Q: The target is a WYL domain-containing protein from an Acidobacteriota bacterium, possibly just one domain of it, and the binder is a nanobody.

Target sequence: MVDAMELQSACDASLRFAIENKRLVCFLYNSKWRVAEPHDYGVKHGASRLLVYQVRGESSGIVRGWKLLDTAKIDQLAVLEATFRGTRGRPDQHHIHWDELFARVR

Starting nanobody: QVQLQESGGGLVQPGGSLRLSCAASGFTFSVLFYRWYRQAPGEEREFVAFITSDGSTTNYADSVKGRFTISRDNGKNTLYLQMNSLKPEDTAVYFCVANSLRPPDSWGQGTQVTVSS

Here is the predicted structure of the unmutated complex.
Amino acid sequence: MVDAMELQSACDASLRFAIENKRLVCFLYNSKWRVAEPHDYGVKHGASRLLVYQVRGESSGIVRGWKLLDTAKIDQLAVLEATFRGTRGRPDQHHIHWDELFARVR
Amino acid sequence: QVQLQESGGGLVQPGGSLRLSCAASGFTFSVLFYRWYRQAPGEEREFVAFITSDGSTTNYADSVKGRFTISRDNGKNTLYLQMNSLKPEDTAVYFCVANSLRPPDSWGQGTQVTVSS
Repeated sequence: MVDAMELQSACDASLRFAIENKRLVCFLYNSKWRVAEPHDYGVKHGASRLLVYQVRGESSGIVRGWKLLDTAKIDQLAVLEATFRGTRGRPDQHHIHWDELFARVR
Repeated sequence: QVQLQESGGGLVQPGGSLRLSCAASGFTFSVLFYRWYRQAPGEEREFVAFITSDGSTTNYADSVKGRFTISRDNGKNTLYLQMNSLKPEDTAVYFCVANSLRPPDSWGQGTQVTVSS
């Protein structure tokens, strides 16, 4: 059985820092730049994942909203100076089950 | 709401250097990060370099790593692209771009860089 610590993202320190300090992040995902609020980071279904609320995307289409991302697909992560307010709405509005929770925004 | 003005382009021989400047004005406090893009005739715009508004993180296209350096001077609201070891393939119009939380992104008018023997 794989240890949860062995499933940490290559961006582990930056994601924890951004979540703990309520910082926006910018990153490349599926070859497109995104700007998002990082909310939950941990292991779900055997892989390191990040729950974000996306606030900007590079392409048209539905940009704003909750996204559950595979951290292995996150590239060029940058923690931005800009901050966000913290959790959005009631806890049950983005409540998901994590196998192991590394960080959660308050 | 953010206005961008590039300068510093010109004609240079292979192996030479140029420094591009991008003066930002208007609501610059709203900018999250800046990018440089370039476009050669008949080609799509190509990402070149990225810098966060506070200057703490930079990223580069593989084709320019080690040769180009993006930087900021917050006191002057100016973005720079230092281009060393220039090659004919770097010939393009270079654009600075300011990215804020809300679209659209702000683009400068571009400055021509020509690298020719």

How does this design sit on the target?

A: Every structure and outcome here comes from prediction, with no experimental confirmation. Numbering runs sequentially along each chain, without an antibody scheme.

The binder's CDR1 and CDR2 loops rest L32, F33 and F50 on a largely hydrophobic patch of the target: strand residues C26, W33 and V35, with loop residues A78 and L80. CDR2 also meets the target's Q76 and E81, while CDR3 reaches its V55 and R56.

Q: This design is the first baseline. In CDR3, P103 lies against the target's R56. Is P103L harmful or helpful?

A: Very harmful, the prediction suggests. No reliable binding pose emerges. Leucine's larger, branched side chain may fit poorly where the compact proline sits.

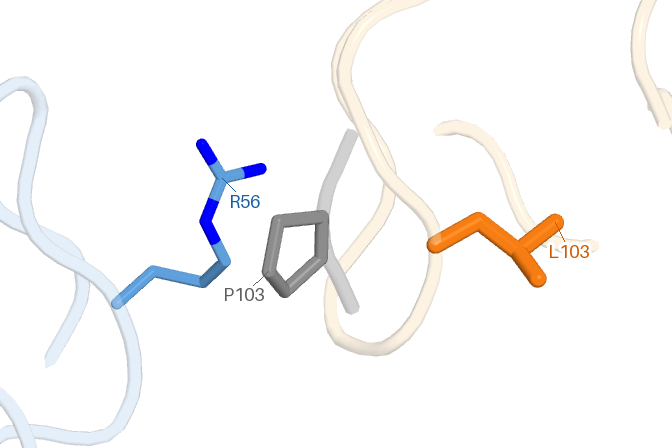
P103L overlaid on the baseline pose near the target's R56, with the old side chain gray, the new one orange and target residues blue. Each close-up shows one of several predicted models, with close polar atoms joined by dashes; some don't hold up in repeat predictions, and the text doesn't count them.

Q: In CDR2, F50 touches the target's C26, W33 and A78, D54 sits against its E81, and N59 meets its Q76. Does F50E/D54Y/N59S give better affinity than the baseline?

A: No, far poorer predicted affinity, with no dependable pose. Putting a charged glutamate on a hydrophobic patch is a plausible cause, but the three changes cannot be separated.

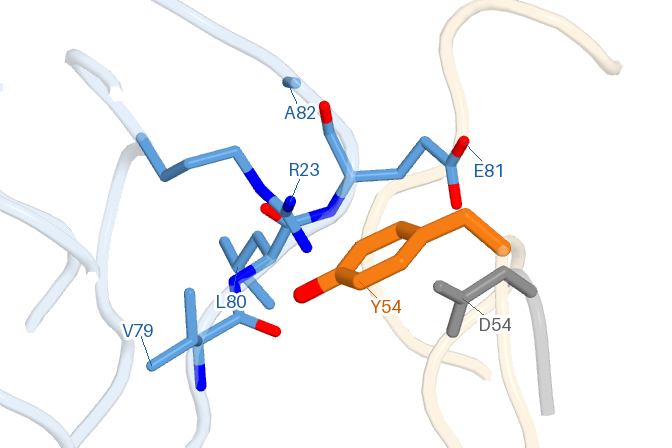
D54Y overlaid on the baseline pose, with the target's R23 and V79 through A82.

Q: D105 in CDR3 forms a salt bridge with the target's R56. What does D105A do to affinity?

A: It sharply reduces predicted affinity, and the binder's placement becomes uncertain. Alanine cannot pair with arginine, so that bridge probably anchors CDR3.

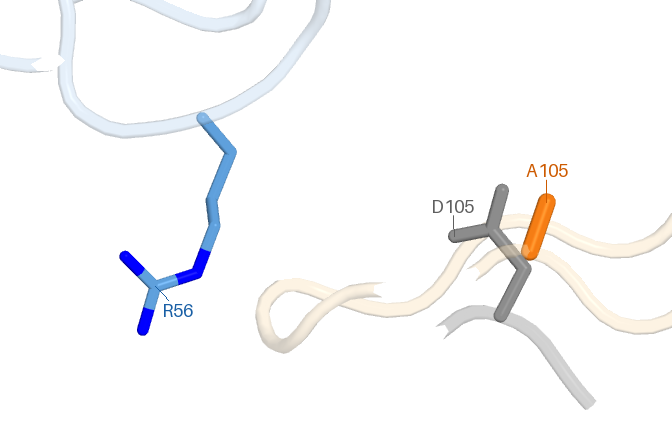
D105A beside the target's R56.

Q: The binder's D54 faces the like-charged target E81, its S56 has no steady partner, and its P103 rests on the target's R56. Would D54S/S56R/P103H leave binding unaffected?

A: No, modelled binding drops. The binder's S54 hydrogen-bonds to E81, and its new arginine forms a salt bridge there. H103 makes a backbone hydrogen bond to the target's R56, and framework F47 reaches the target's Q76. These contacts look favorable and do not explain the loss.

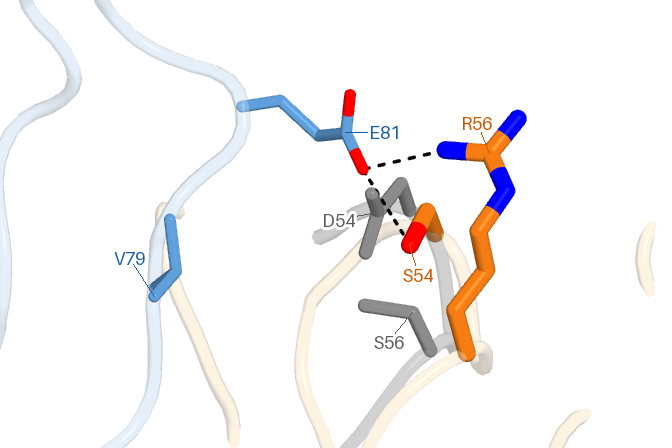
D54S/S56R with the target's V79 and E81.

Q: With the binder's D54 still against the target's E81, is D54E harmful or helpful?

A: Harmful, by the prediction. Glutamate also lies against E81 and keeps the negative charge. Its extra length may make the repulsion harder to avoid.

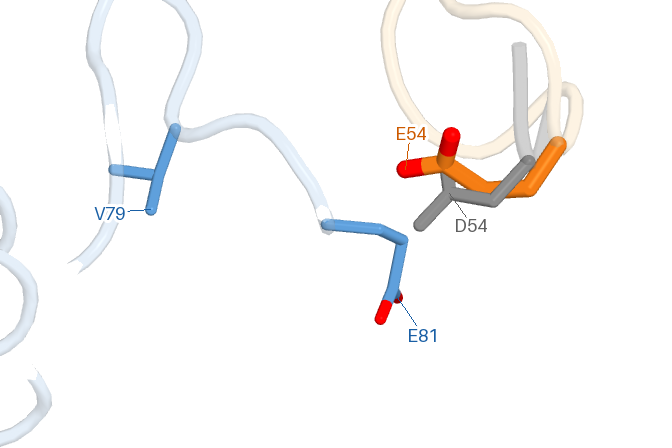
D54E near the target's V79 and E81.

Q: F33 in CDR1 covers the target's C26 and V35. Does F33M improve on the baseline's affinity?

A: No, expected affinity is much poorer, and no convincing pose remains. Methionine is hydrophobic too, but its flexible chain probably cannot replace a broad, flat ring on these strands.

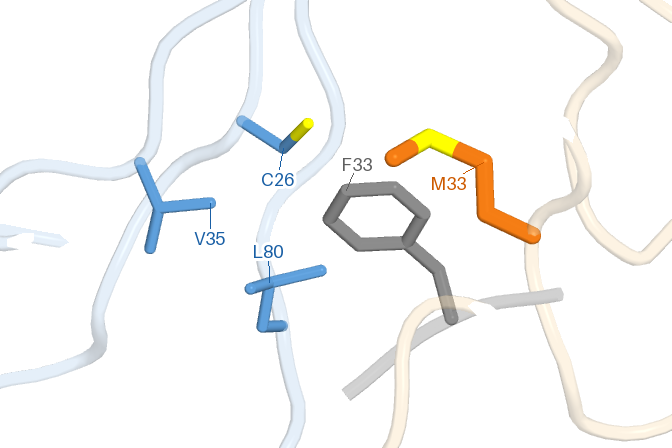
F33M with the target's C26, V35 and L80.

Q: Back at the binder's D54, next to the target's negative E81, what does D54G do to affinity?

A: It raises predicted affinity, and this becomes the baseline. The G54 backbone hydrogen-bonds to E81, as do the binder's T52 and S56. Removing the competing charge probably lets CDR2 gather its hydrogen-bond donors around the glutamate.

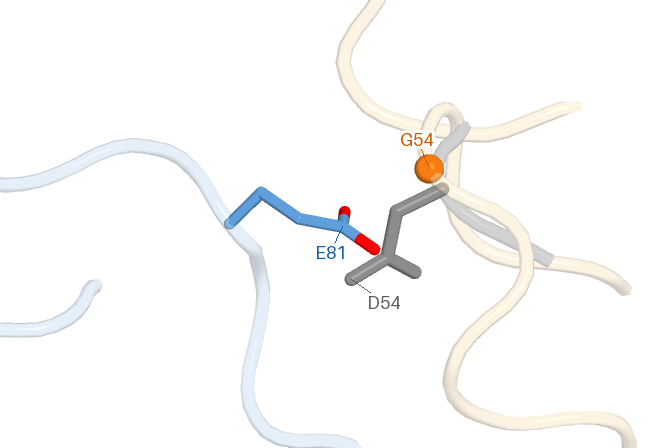
D54G beside the target's E81.

Q: Y34 in CDR1 has no lasting target contact, while G54 has that backbone bond to E81. Is it true that Y34F/G54K leaves binding unaffected?

A: No, computed binding falls steeply, without a trustworthy pose. Lysine should suit an acidic neighbor, so the lost tyrosine hydroxyl might matter within the nanobody, but this round isolates neither change.

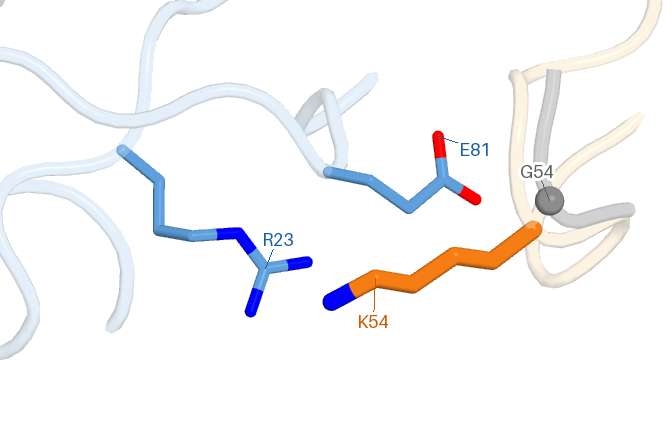
G54K overlaid on the baseline pose, with the target's R23 and E81.

Q: The binder's N59 leans on the target's Q76, and the backbone of its S100 bonds to the target's R56. Is N59S/S100R harmful or helpful?

A: It is predicted to be harmful. The shorter serine only grazes Q76, while R100 keeps the backbone bond. Lost packing could be responsible, as could a positive charge near the target's arginine.

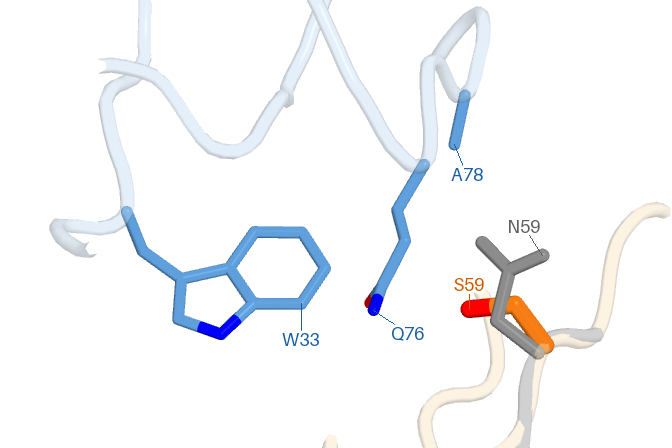
N59S with the target's W33, Q76 and A78.

Q: The binder's F33 now touches the target's C26, W33, V35 and L80. F50 rests on C26 and A78, and CDR3's L101 on V55. Does F33Y/F50R/L101F give better affinity?

A: No, far poorer affinity is predicted, and the pose is unresolved. A hydroxyl and a charge enter the hydrophobic patch while a bulkier ring meets V55. Any of these might disrupt the fit.

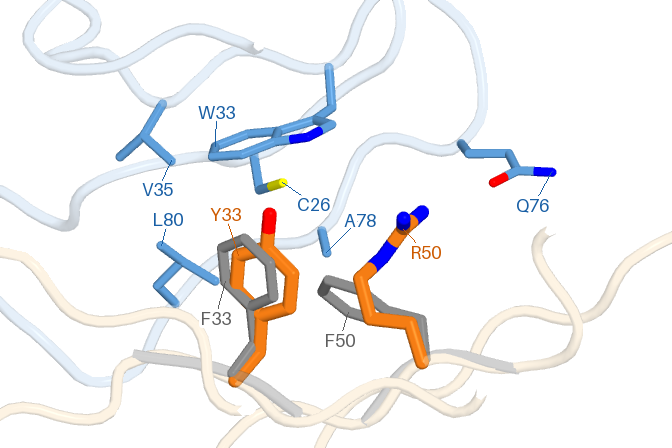
F33Y/F50R overlaid on the baseline pose, with the target's C26, W33, V35, Q76, A78 and L80.

Q: The binder's F50 contacts the target's C26 and A78, T57 also meets A78, and P103 meets the target's R56. What does F50L/T57I/P103A do to affinity?

A: It reduces modelled affinity. L50 shifts to the target's W33, I57 stays on A78, and A103 makes a backbone bond to R56. Framework Y37 and F47 gain contact with W33, and F47 with Q76, while the binder's F33 loses W33. Leucine may cover the patch less well than phenylalanine, though the other changes could contribute.

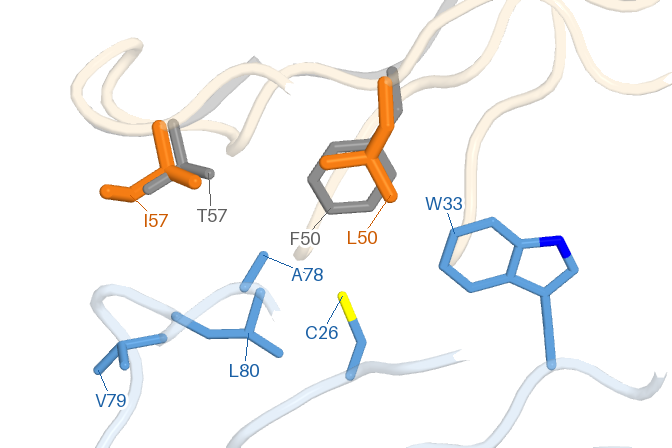
F50L/T57I with the target's C26, W33, A78, V79 and L80.

Q: The binder's F33 spans the hydrophobic patch, G54 bonds to the target's E81, and L101 touches its V55. Would F33L/G54S/L101P leave binding unaffected?

A: No, expected binding drops heavily, and no clear pose is found. Losing the F33 ring echoes F33M, but proline could also distort CDR3, so the cause stays open.

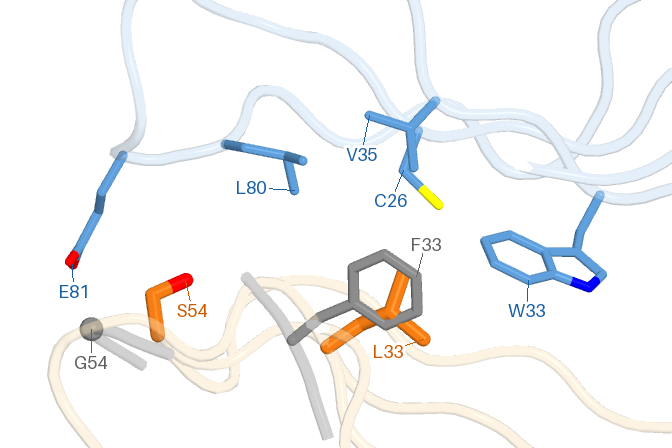
F33L/G54S with the target's C26, W33, V35, L80 and E81.

Q: The binder's R35, in CDR1, lies against the target's W33, and L101 against its V55. Is R35Y/L101I harmful or helpful?

A: Strongly harmful in the prediction, with no credible pose. Arginine can lie favorably across a tryptophan ring, and isoleucine branches closer to the backbone than leucine, so either replacement might spoil a close fit.

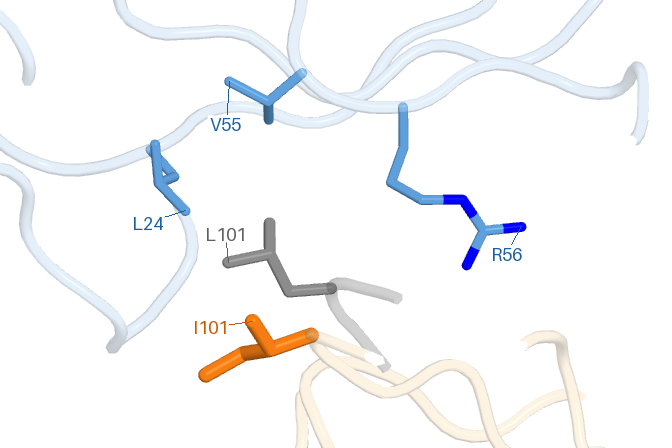
L101I overlaid on the baseline pose, with the target's L24, V55 and R56.

Q: T52 in CDR2 hydrogen-bonds to the target's E81. Does T52N give better affinity than the baseline?

A: No, much poorer computed affinity. Asparagine only brushes the target's V79, L80 and E81, and the hydrogen bond is gone. A short hydroxyl side chain seems better placed for it than a longer amide.

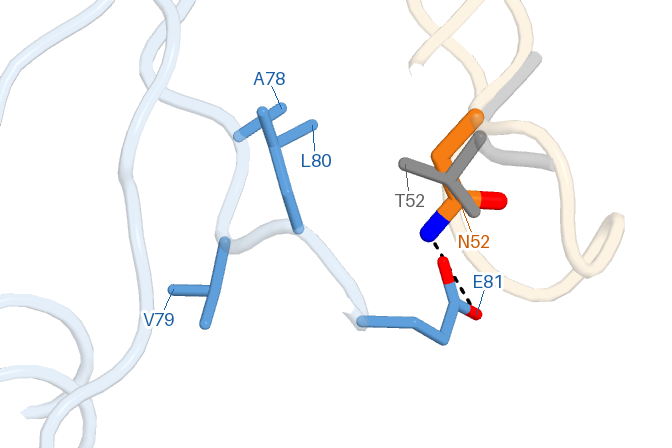
T52N with the target's A78 through E81.

Q: The binder's S56 hydrogen-bonds to the target's E81, and CDR3's N99 hardly reaches the target's W33. What does S56T/N99S do to affinity?

A: It raises expected affinity, so both changes enter the baseline. T56 keeps the E81 bond, and S99 just grazes the target's R56. The target's W33 loses the binder's F33 but gains a hydrogen bond from Y37 and packing from F47 and F50. Better enclosure of the tryptophan may help, though similar contacts accompanied a loss with F50L/T57I/P103A. Neither change can take sole credit.

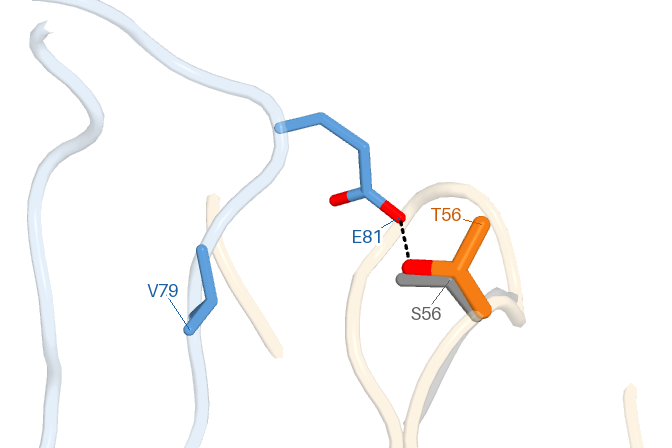
S56T near the target's V79 and E81.

Q: The binder's G54 bonds through its backbone to the target's E81, and P103 sits on the target's R56. Is it true that G54K/P103S leaves binding unaffected?

A: Yes, predicted binding is essentially unaffected, so the baseline stays. K54 keeps the backbone bond and lies along E81, the binder's S53 adds another backbone bond there, and S103 makes one to R56. Lysine appears tolerable here, which casts more suspicion on Y34F in the earlier pairing.

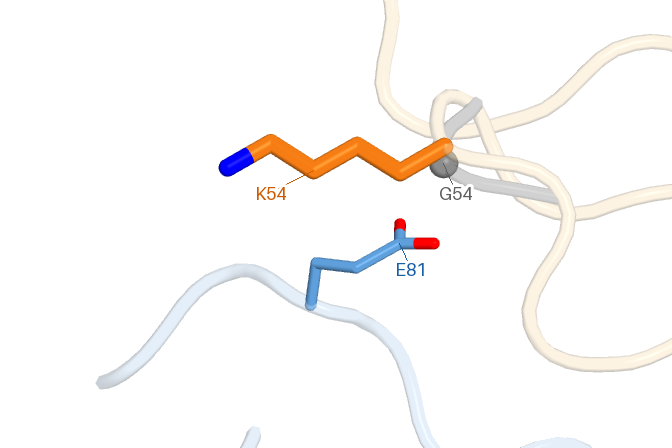
G54K beside the target's E81.

Q: The binder's T52 still bonds to the target's E81. Is T52S harmful or helpful?

A: Neither, by the prediction, and it is not carried forward. Serine keeps the bond, suggesting that the hydroxyl matters more than threonine's methyl. The binder's S53 also bonds to E81, T57 bonds to the target's V79 backbone, and P103 touches the target's S59, all without a clear gain.

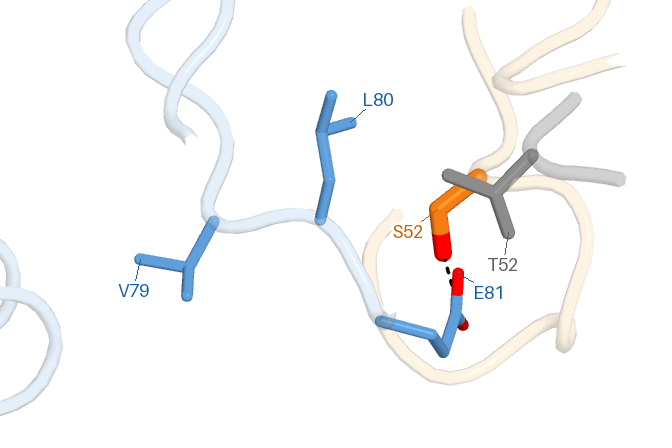
T52S with the target's V79, L80 and E81.

Q: The binder's T52 and G54 both bond to the target's E81, and T57 rests on its A78. Does T52S/G54K/T57S give better affinity than the baseline?

A: Yes, better predicted affinity, and all three changes are kept. S52 and the backbones of S53 and K54 bond to E81, with the lysine packed alongside. S57 bonds to the target's V79 backbone, and F50 gains contact with its L80. The smaller serines may let CDR2 settle closer. T57S is never tested alone, so the gain belongs to the combination.

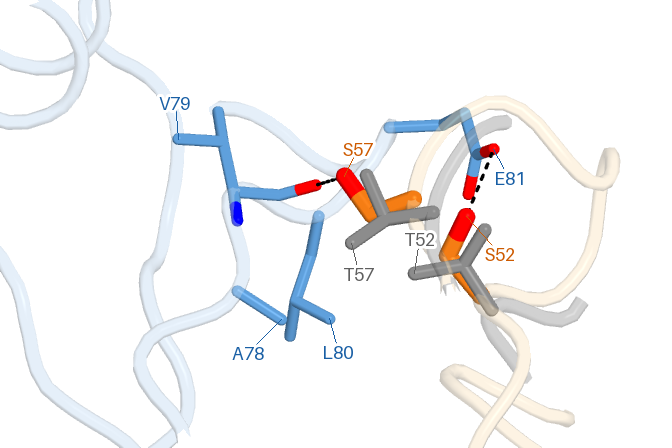
T52S/T57S with the target's A78 through E81.

Q: Which design comes out best overall?

A: That one, which carries T52S/D54K/S56T/T57S/N99S relative to the start. Its predicted binding is far better, and its interface is modelled with confidence.

Final nanobody: QVQLQESGGGLVQPGGSLRLSCAASGFTFSVLFYRWYRQAPGEEREFVAFISSKGTSTNYADSVKGRFTISRDNGKNTLYLQMNSLKPEDTAVYFCVASSLRPPDSWGQGTQVTVSS

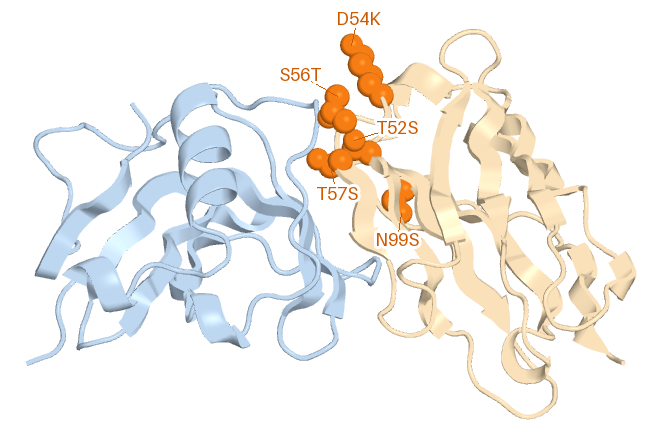
The final complex, with the target pale blue, the binder pale orange and side chains that differ from the start as orange spheres.

Q: What does this target want from a binder?

A: The predictions favor aromatic cover for its hydrophobic patch. The binder's F33 and F50 lie across the target's C26, W33, V35, A78 and L80, while R35, Y37 and F47 help surround the tryptophan.

They also favor hydrogen-bond donors around the target's E81: serine or threonine at binder positions 52 and 56, supported by the CDR2 backbone, with glycine or lysine at 54. Nearby, the binder's S57 and N59 bond to the target's backbone at V79, Q76 and L77. In CDR3, the predictions favor D105 paired with the target's R56, L101 against its V55, and a compact residue such as proline at 103.

The clearest things to avoid in the binder are an acid at 54, methionine at 33, asparagine at 52, leucine at 103 and loss of the charge at 105. Replacing Y34, R35, F50, N59 or L101 also accompanies predicted losses, but only alongside other changes, so the case for keeping each is less certain.